User: The target is the adaptor protein ClpS core domain-containing protein from Emiliania huxleyi.

Target sequence: MADAMPPRARAPTMDATSSARGELCSVLLMDDGFNMREYVARVLMMVCELSESEADRLMMQAHWEYSSVVGTWERPVAQHICDGLKQAGLHAAIQPESAIQTDSDEPS

Starting nanobody, numbered sequentially: QVQLVETGGGLVQAGGSLRLSCATSGFTFSRRLTGWYRQAPGKERELVASILGEGLILYADSVKGRFTISRDNAKNTISLEMNSLKPDDTAVYYCNISNLRSGRLSNWGQGTQVTVSS

A model of the two together, with the target as the first chain:
């Protein structure tokens, strides 16, 4: 009785189990010379669920530094946040985390 | 603990319609990004439609005008009405509720298969 042993109770491994993390992307708010400060801050509060103080800080950072990072999310979420900001008339973009920061294994 | 159950998928001819439903339990929809995602074989999961915060609705360009997302906060459900379906819409569809304070999506359900034949 040398038949191949049935795979014992070993469940078929349906998850090859890379809980491969989705790519993280930052959402950037870029400075524009048109929108009122109060409007920009309110959009940030509504779309990104930020407090008034957080929204004011990020809006002022974009003004002084040309952009600010509003938040970082997996690409699908980041894209929809970015689209929401654009739909409200703000200048926004996403930037993949790999484009911003390399893994710390690189020699420097 | 969030539990998400997707239903309503199936096989449909191109040009047809389906309505997906997602029952949720364990918390309310308030102050959350809720949405429908899809993943075709060999492709990354993509966001199809979402309801953000107080009701801002966004669609992926590929589905605008054809899909409609809705949310019923009293029943803790979100729905996706899909019209004018195309073979390219074939995928497993998932609902998800994201806490915007976290950068990661988690707690995916098993999804519901939508297959659109030519």

Reply: Every structure and outcome here is computed, and none comes from a measurement.

User: Is the nanobody variant L58->Q/S98->L/R104->Y, spanning CDR2 and CDR3, predicted to lose affinity?

Reply: The starting design has no reliable pose, so the old residues' contacts are unknown. Yes, predicted affinity is lost. The variant cannot be placed reliably either, leaving the cause open.

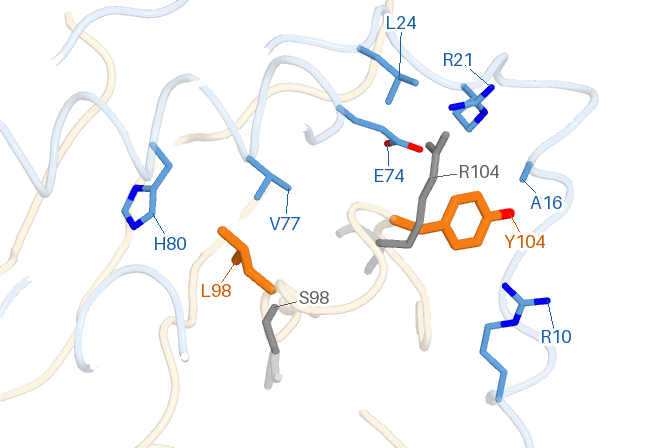
R104->Y and S98->L near target R21, L24, E74 and V77, with old side chains gray, new ones orange and target residues blue. Here and below, any dashes link polar atoms that lie close in one sampled model; the text counts only contacts that most of the models share.

User: Is L58->Y alone, in CDR2, an expected gain-of-affinity swap?

Reply: No, it reduces predicted affinity. There is still no dependable pose to explain why, and the starting design remains the incumbent.

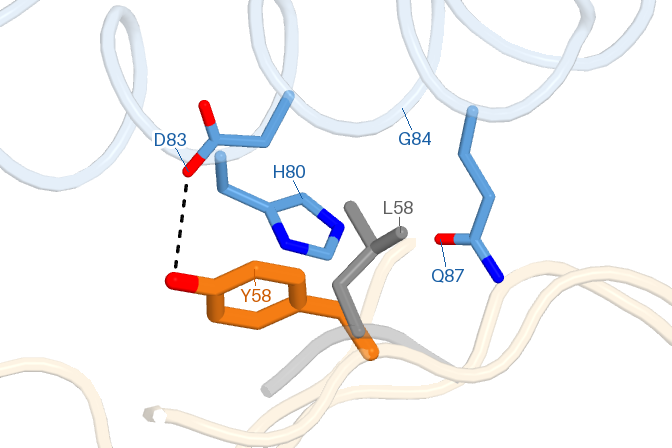
L58->Y with target H80, D83, G84 and Q87.

User: Does L56->F/L58->Q, both in CDR2, bring about stronger modelled binding than the incumbent's?

Reply: No, modelled binding roughly matches it. The placement stays uncertain, and neither swap is kept.

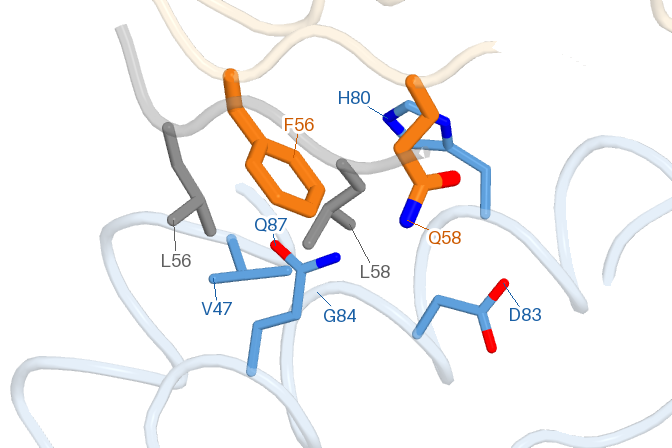
L56->F and L58->Q with target V47, H80 and Q87.

User: Assume E54->S/L56->F/R104->Y is introduced across CDR2 and CDR3. Is binding predicted to drop?

Reply: No, it is predicted to rise greatly, and this becomes the incumbent. A credible pose appears: the S54 backbone hydrogen-bonds to target E49, F56 rests on target M46 and V47, and Y104 lies against target R21, L24 and E74. Removing a negative charge near target E49 may ease repulsion while the rings cover nonpolar surface, but no swap can be credited alone.

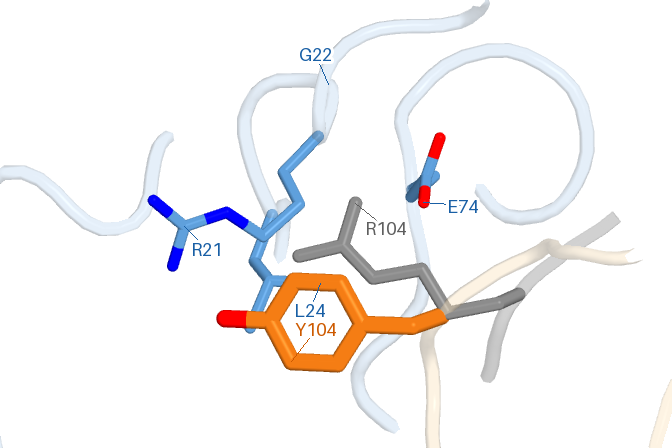
R104->Y with target R21, G22, L24 and E74.

User: L52->F/G103->H changes a CDR2 leucine touching target V47 and E49, and a CDR3 glycine bonded backbone to backbone with target E74. Does it retain less predicted affinity than the incumbent?

Reply: Yes, far less in the model, with no trustworthy pose. The phenyl ring may crowd its site, or histidine may disfavor a loop shape that glycine allows.

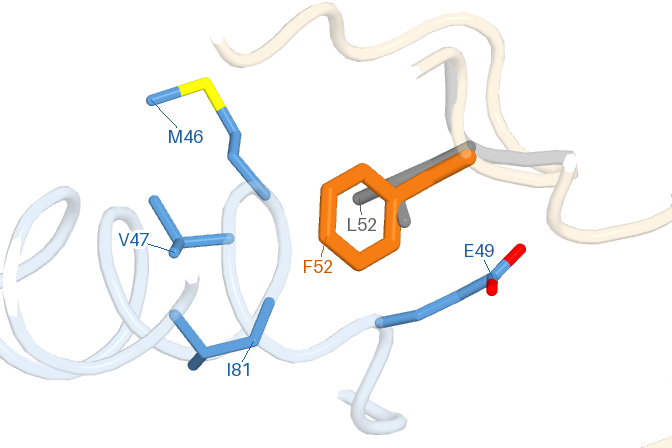
L52->F, overlaid on the incumbent's pose, with target M46, V47, E49 and I81.

User: L58->S shortens a CDR2 side chain lying against target H80 and G84. Is this variant expected to lose affinity?

Reply: Yes, predicted affinity is lost. S58 touches target H80 and hydrogen-bonds to it through its own backbone, but the pose shifts, and the nanobody's framework L47 loses its packing against target V77 and its bond to target H80. Serine may be too small to support this edge of the interface.

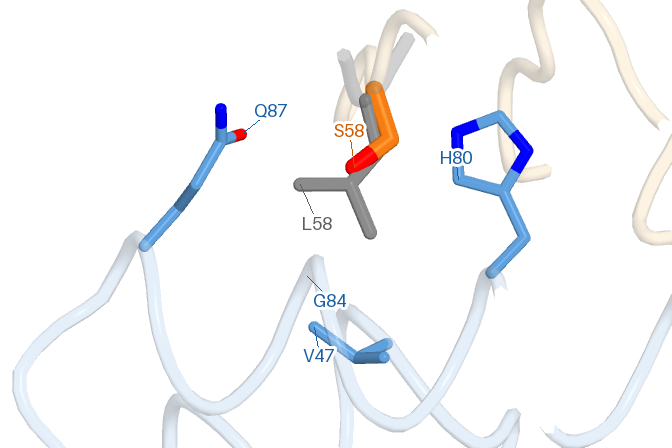
L58->S with target V47, H80, G84 and Q87.

User: In CDR3, L100 sits against target E49 and W73, its backbone hydrogen-bonded to the latter. Is L100->Q a gain-of-affinity swap in the model?

Reply: No, it sharply reduces predicted affinity, and the pose becomes uncertain. A polar amide probably covers the tryptophan ring less well than leucine does.

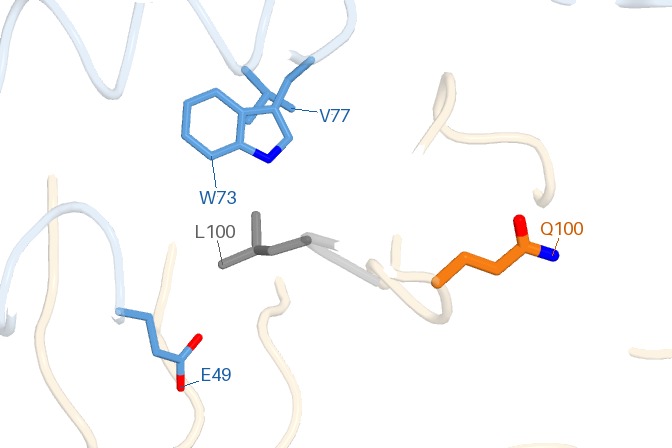
L100->Q, overlaid on the incumbent's pose, with target E49, W73 and V77.

User: S50->N/L52->W/Y104->M alters a CDR2 serine hydrogen-bonded to target H80, the leucine on target V47 and E49, and the tyrosine on target R21, L24 and E74. Does it bring about stronger computed binding?

Reply: No, computed binding weakens greatly, and no clear pose remains. Larger residues may overfill the CDR2 contact, and methionine lacks tyrosine's flat ring, but these effects cannot be separated.

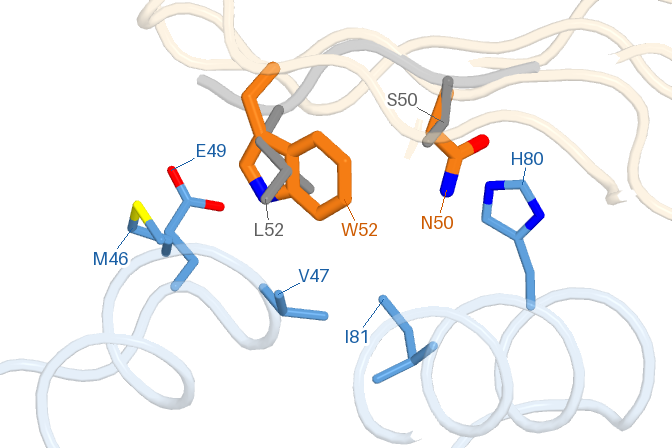
L52->W and S50->N, overlaid on the incumbent's pose, with target V47, E49 and H80.

User: Assume L100->V trims the leucine on target E49 and W73. Is binding predicted to drop?

Reply: Yes, it is predicted to drop steeply, without a reliable pose. Valine is nonpolar too, so hydrophobicity alone seems insufficient. Taken with the glutamine result, this suggests that the site needs both leucine's reach and its nonpolar tip.

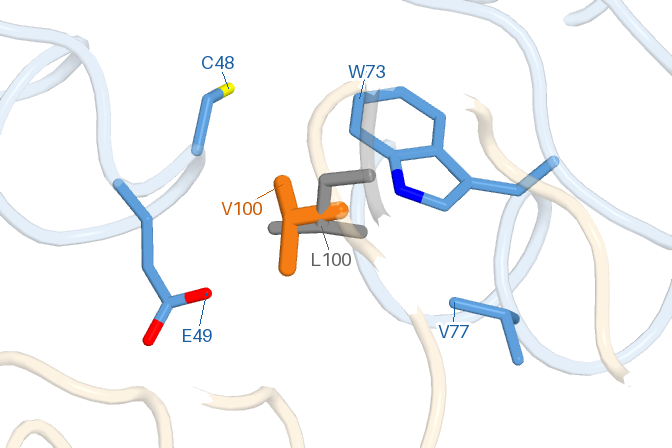
L100->V with target C48, E49, W73 and V77.

User: Y104->K/L105->T replaces the tyrosine on target R21, L24 and E74, and its CDR3 neighbor, which touches target E74 and V77 and bonds to that glutamate through its backbone. Does this variant retain less predicted affinity?

Reply: Yes, it is predicted to retain far less, and its contacts cannot be assigned. Lysine might pair with target E74, but any such benefit is apparently outweighed, perhaps by the loss of ring and leucine packing.

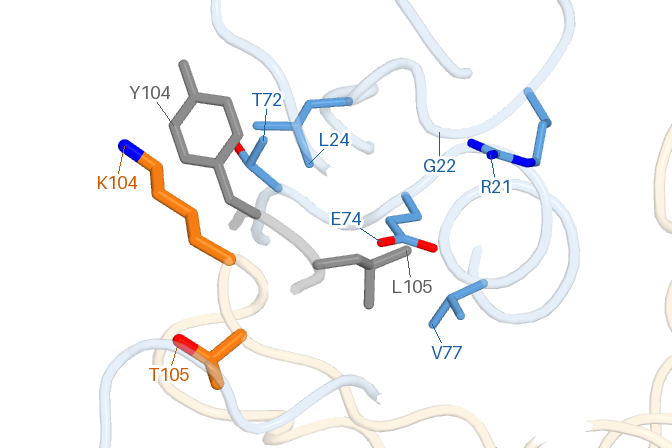
Y104->K and L105->T with target R21, L24, E74 and V77.

User: In CDR2, L52 meets target V47 and E49, and F56 covers target M46 and V47. Does L52->I/F56->M lose modelled affinity?

Reply: Yes, modelled affinity is lost. The pose shifts, and M56 keeps the same partners, while I52 touches only target V47. Isoleucine's earlier branching or methionine's flexibility may loosen the fit.

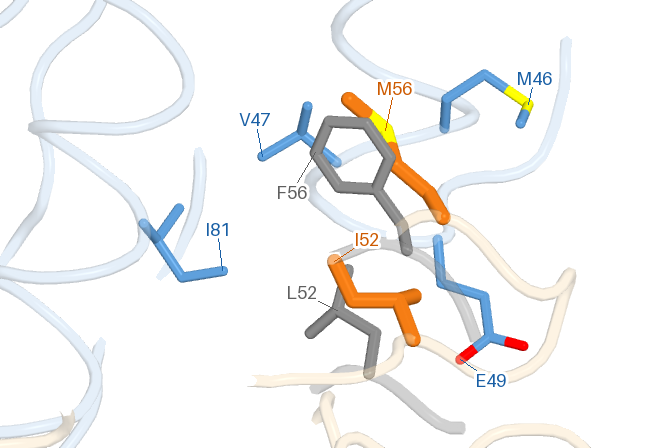
L52->I and F56->M with target M46, V47, E49 and I81.

User: Is L58->Q by itself, replacing the leucine on target H80 and G84, a predicted gain-of-affinity swap?

Reply: Yes, predicted affinity improves greatly, making this the incumbent. Q58 lies against target H80 and hydrogen-bonds to its backbone, while the pose shifts and nanobody L52 leaves target V47. Glutamine plausibly combines the reach serine lacks with a polar tip leucine lacks. The earlier variants containing it show no gain, but they carry other swaps and have no settled pose, so its value seems to depend on context.

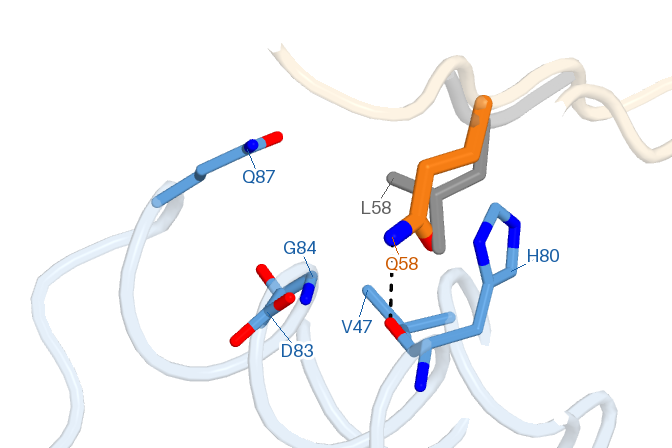
L58->Q with target H80, D83, G84 and Q87.

User: Now S50 touches and hydrogen-bonds to target H80, L100 meets target E49, and Y104 rests on target L24 and E74. Does S50->Y/L100->I/Y104->N bring about stronger predicted binding?

Reply: No, predicted binding weakens severely, and the placement becomes unreliable. Crowding at nanobody position 50, altered branching at 100 and loss of the ring at 104 could each contribute.

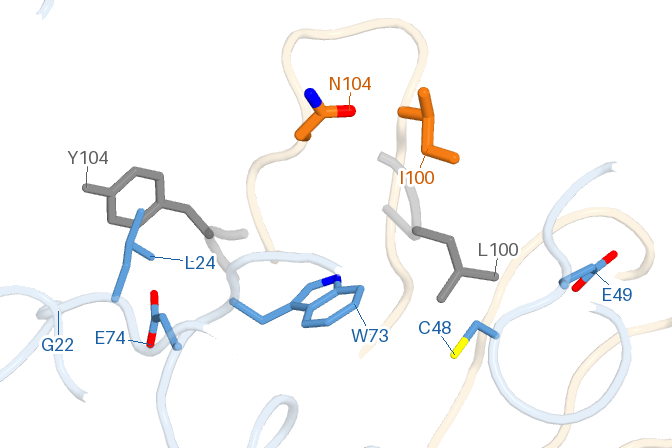
Y104->N and L100->I, overlaid on the incumbent's pose, with target L24, E49, W73 and E74.

User: Assume Q58->L/S98->F replaces the glutamine bonded to target H80 and a CDR3 serine touching target V77. Is binding predicted to drop?

Reply: Yes, it is predicted to drop a long way. L58 still touches target H80 but forms no hydrogen bond, and F98 meets target W73 and V77. In the shifted pose, CDR1 gains contacts: R32 forms a salt bridge with target E49, while L33 bonds to that glutamate through its backbone and touches target V77. However, framework Y37 and L47 both leave target V77, and L47 stops packing against target H80. Undoing the glutamine probably costs much, and the new ring may also lever the framework away.

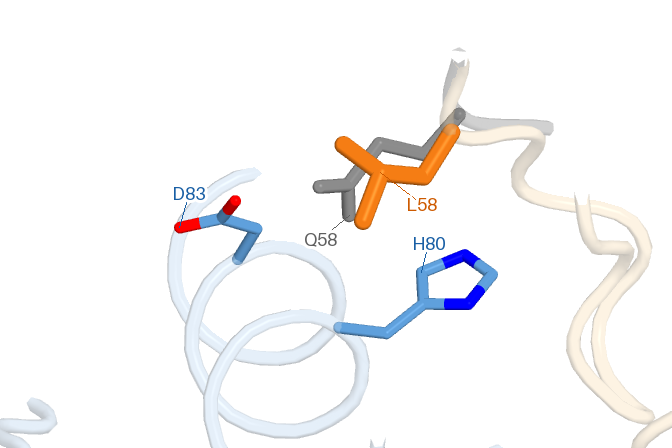
Q58->L with target H80 and D83, the incumbent overlaid on the variant's pose.

User: In the incumbent's CDR1, R32 only grazes target E49, and L33 hardly reaches target V77. Does R32->K/L33->I retain less computed affinity?

Reply: No, it is computed to hold more, and it becomes the incumbent. K32 has no persistent target contact, while I33 settles against target W73. Nanobody S50 loses its packing against target H80 but keeps the hydrogen bond. The new tryptophan contact is a plausible cause, though neither swap is tested alone.

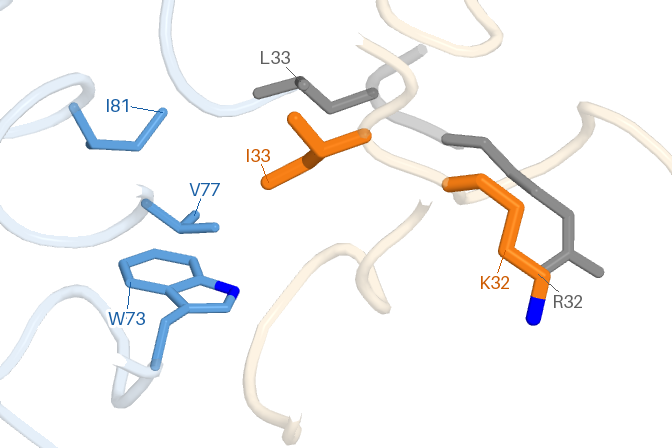
L33->I and R32->K with target W73, V77 and I81.

User: S50->N/F56->V/L105->Y changes the serine bonded to target H80, the ring on target M46 and V47, and the leucine on target E74 and V77. Is this variant predicted to lose affinity?

Reply: Yes, the predicted loss is large, and no dependable pose remains. Valine may cover too little of the nonpolar patch, while asparagine or tyrosine may not fit. The incumbent stays.

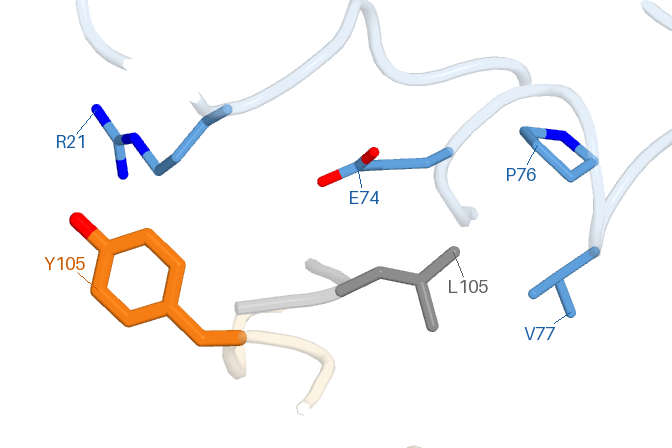
L105->Y, overlaid on the incumbent's pose, with target R21, E74, P76 and V77.

User: Which design is best overall?

Reply: The one carrying R32->K/L33->I/E54->S/L56->F/L58->Q/R104->Y, which is predicted to bind far better than the start and has a confidently modelled interface.

Its sequence: QVQLVETGGGLVQAGGSLRLSCATSGFTFSRKITGWYRQAPGKERELVASILGSGFIQYADSVKGRFTISRDNAKNTISLEMNSLKPDDTAVYYCNISNLRSGYLSNWGQGTQVTVSS

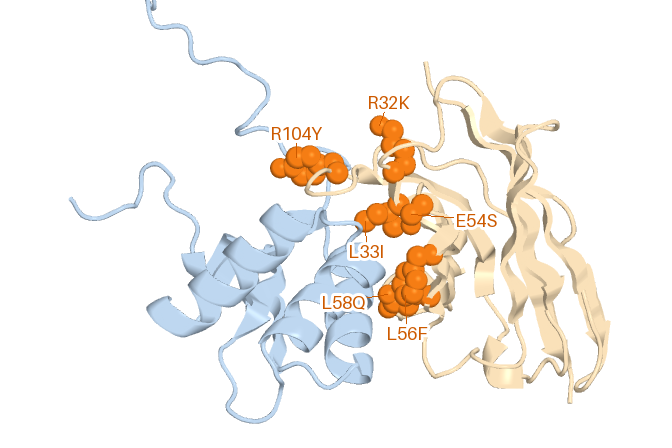
The final complex, with the target pale blue, the nanobody pale orange and side chains that differ from the start as orange spheres.

User: What does this target want from a binder?

Reply: The predictions favor a CDR3 that hydrogen-bonds through its backbone to the target's strand: R101 and G103 to target T72, N99 to target W73, and L105 to target E74. Its side chains add packing, with leucine at 100 against target E49, tyrosine at 104 over target R21, L24 and E74, and leucine at 105 reaching target V77.

In CDR2, they favor a small hydrogen-bonding residue at 50 and glutamine at 58, both engaging target H80, along with leucine at 52 and serine at 54 beside target E49, and phenylalanine at 56 on target M46 and V47. In CDR1, isoleucine at 33 covers target W73. The framework contributes too, with Y37 on target P76 and V77, L47 on target V77 and H80, and D61 bonded to target Q87.

Single swaps give the clearest predicted warnings: avoid glutamine or valine at nanobody position 100, and prefer glutamine to serine or leucine at 58. Combined swaps argue less directly against enlarging 50, 52, 98 or 103, removing the rings at 56 and 104, or replacing the leucine at 105.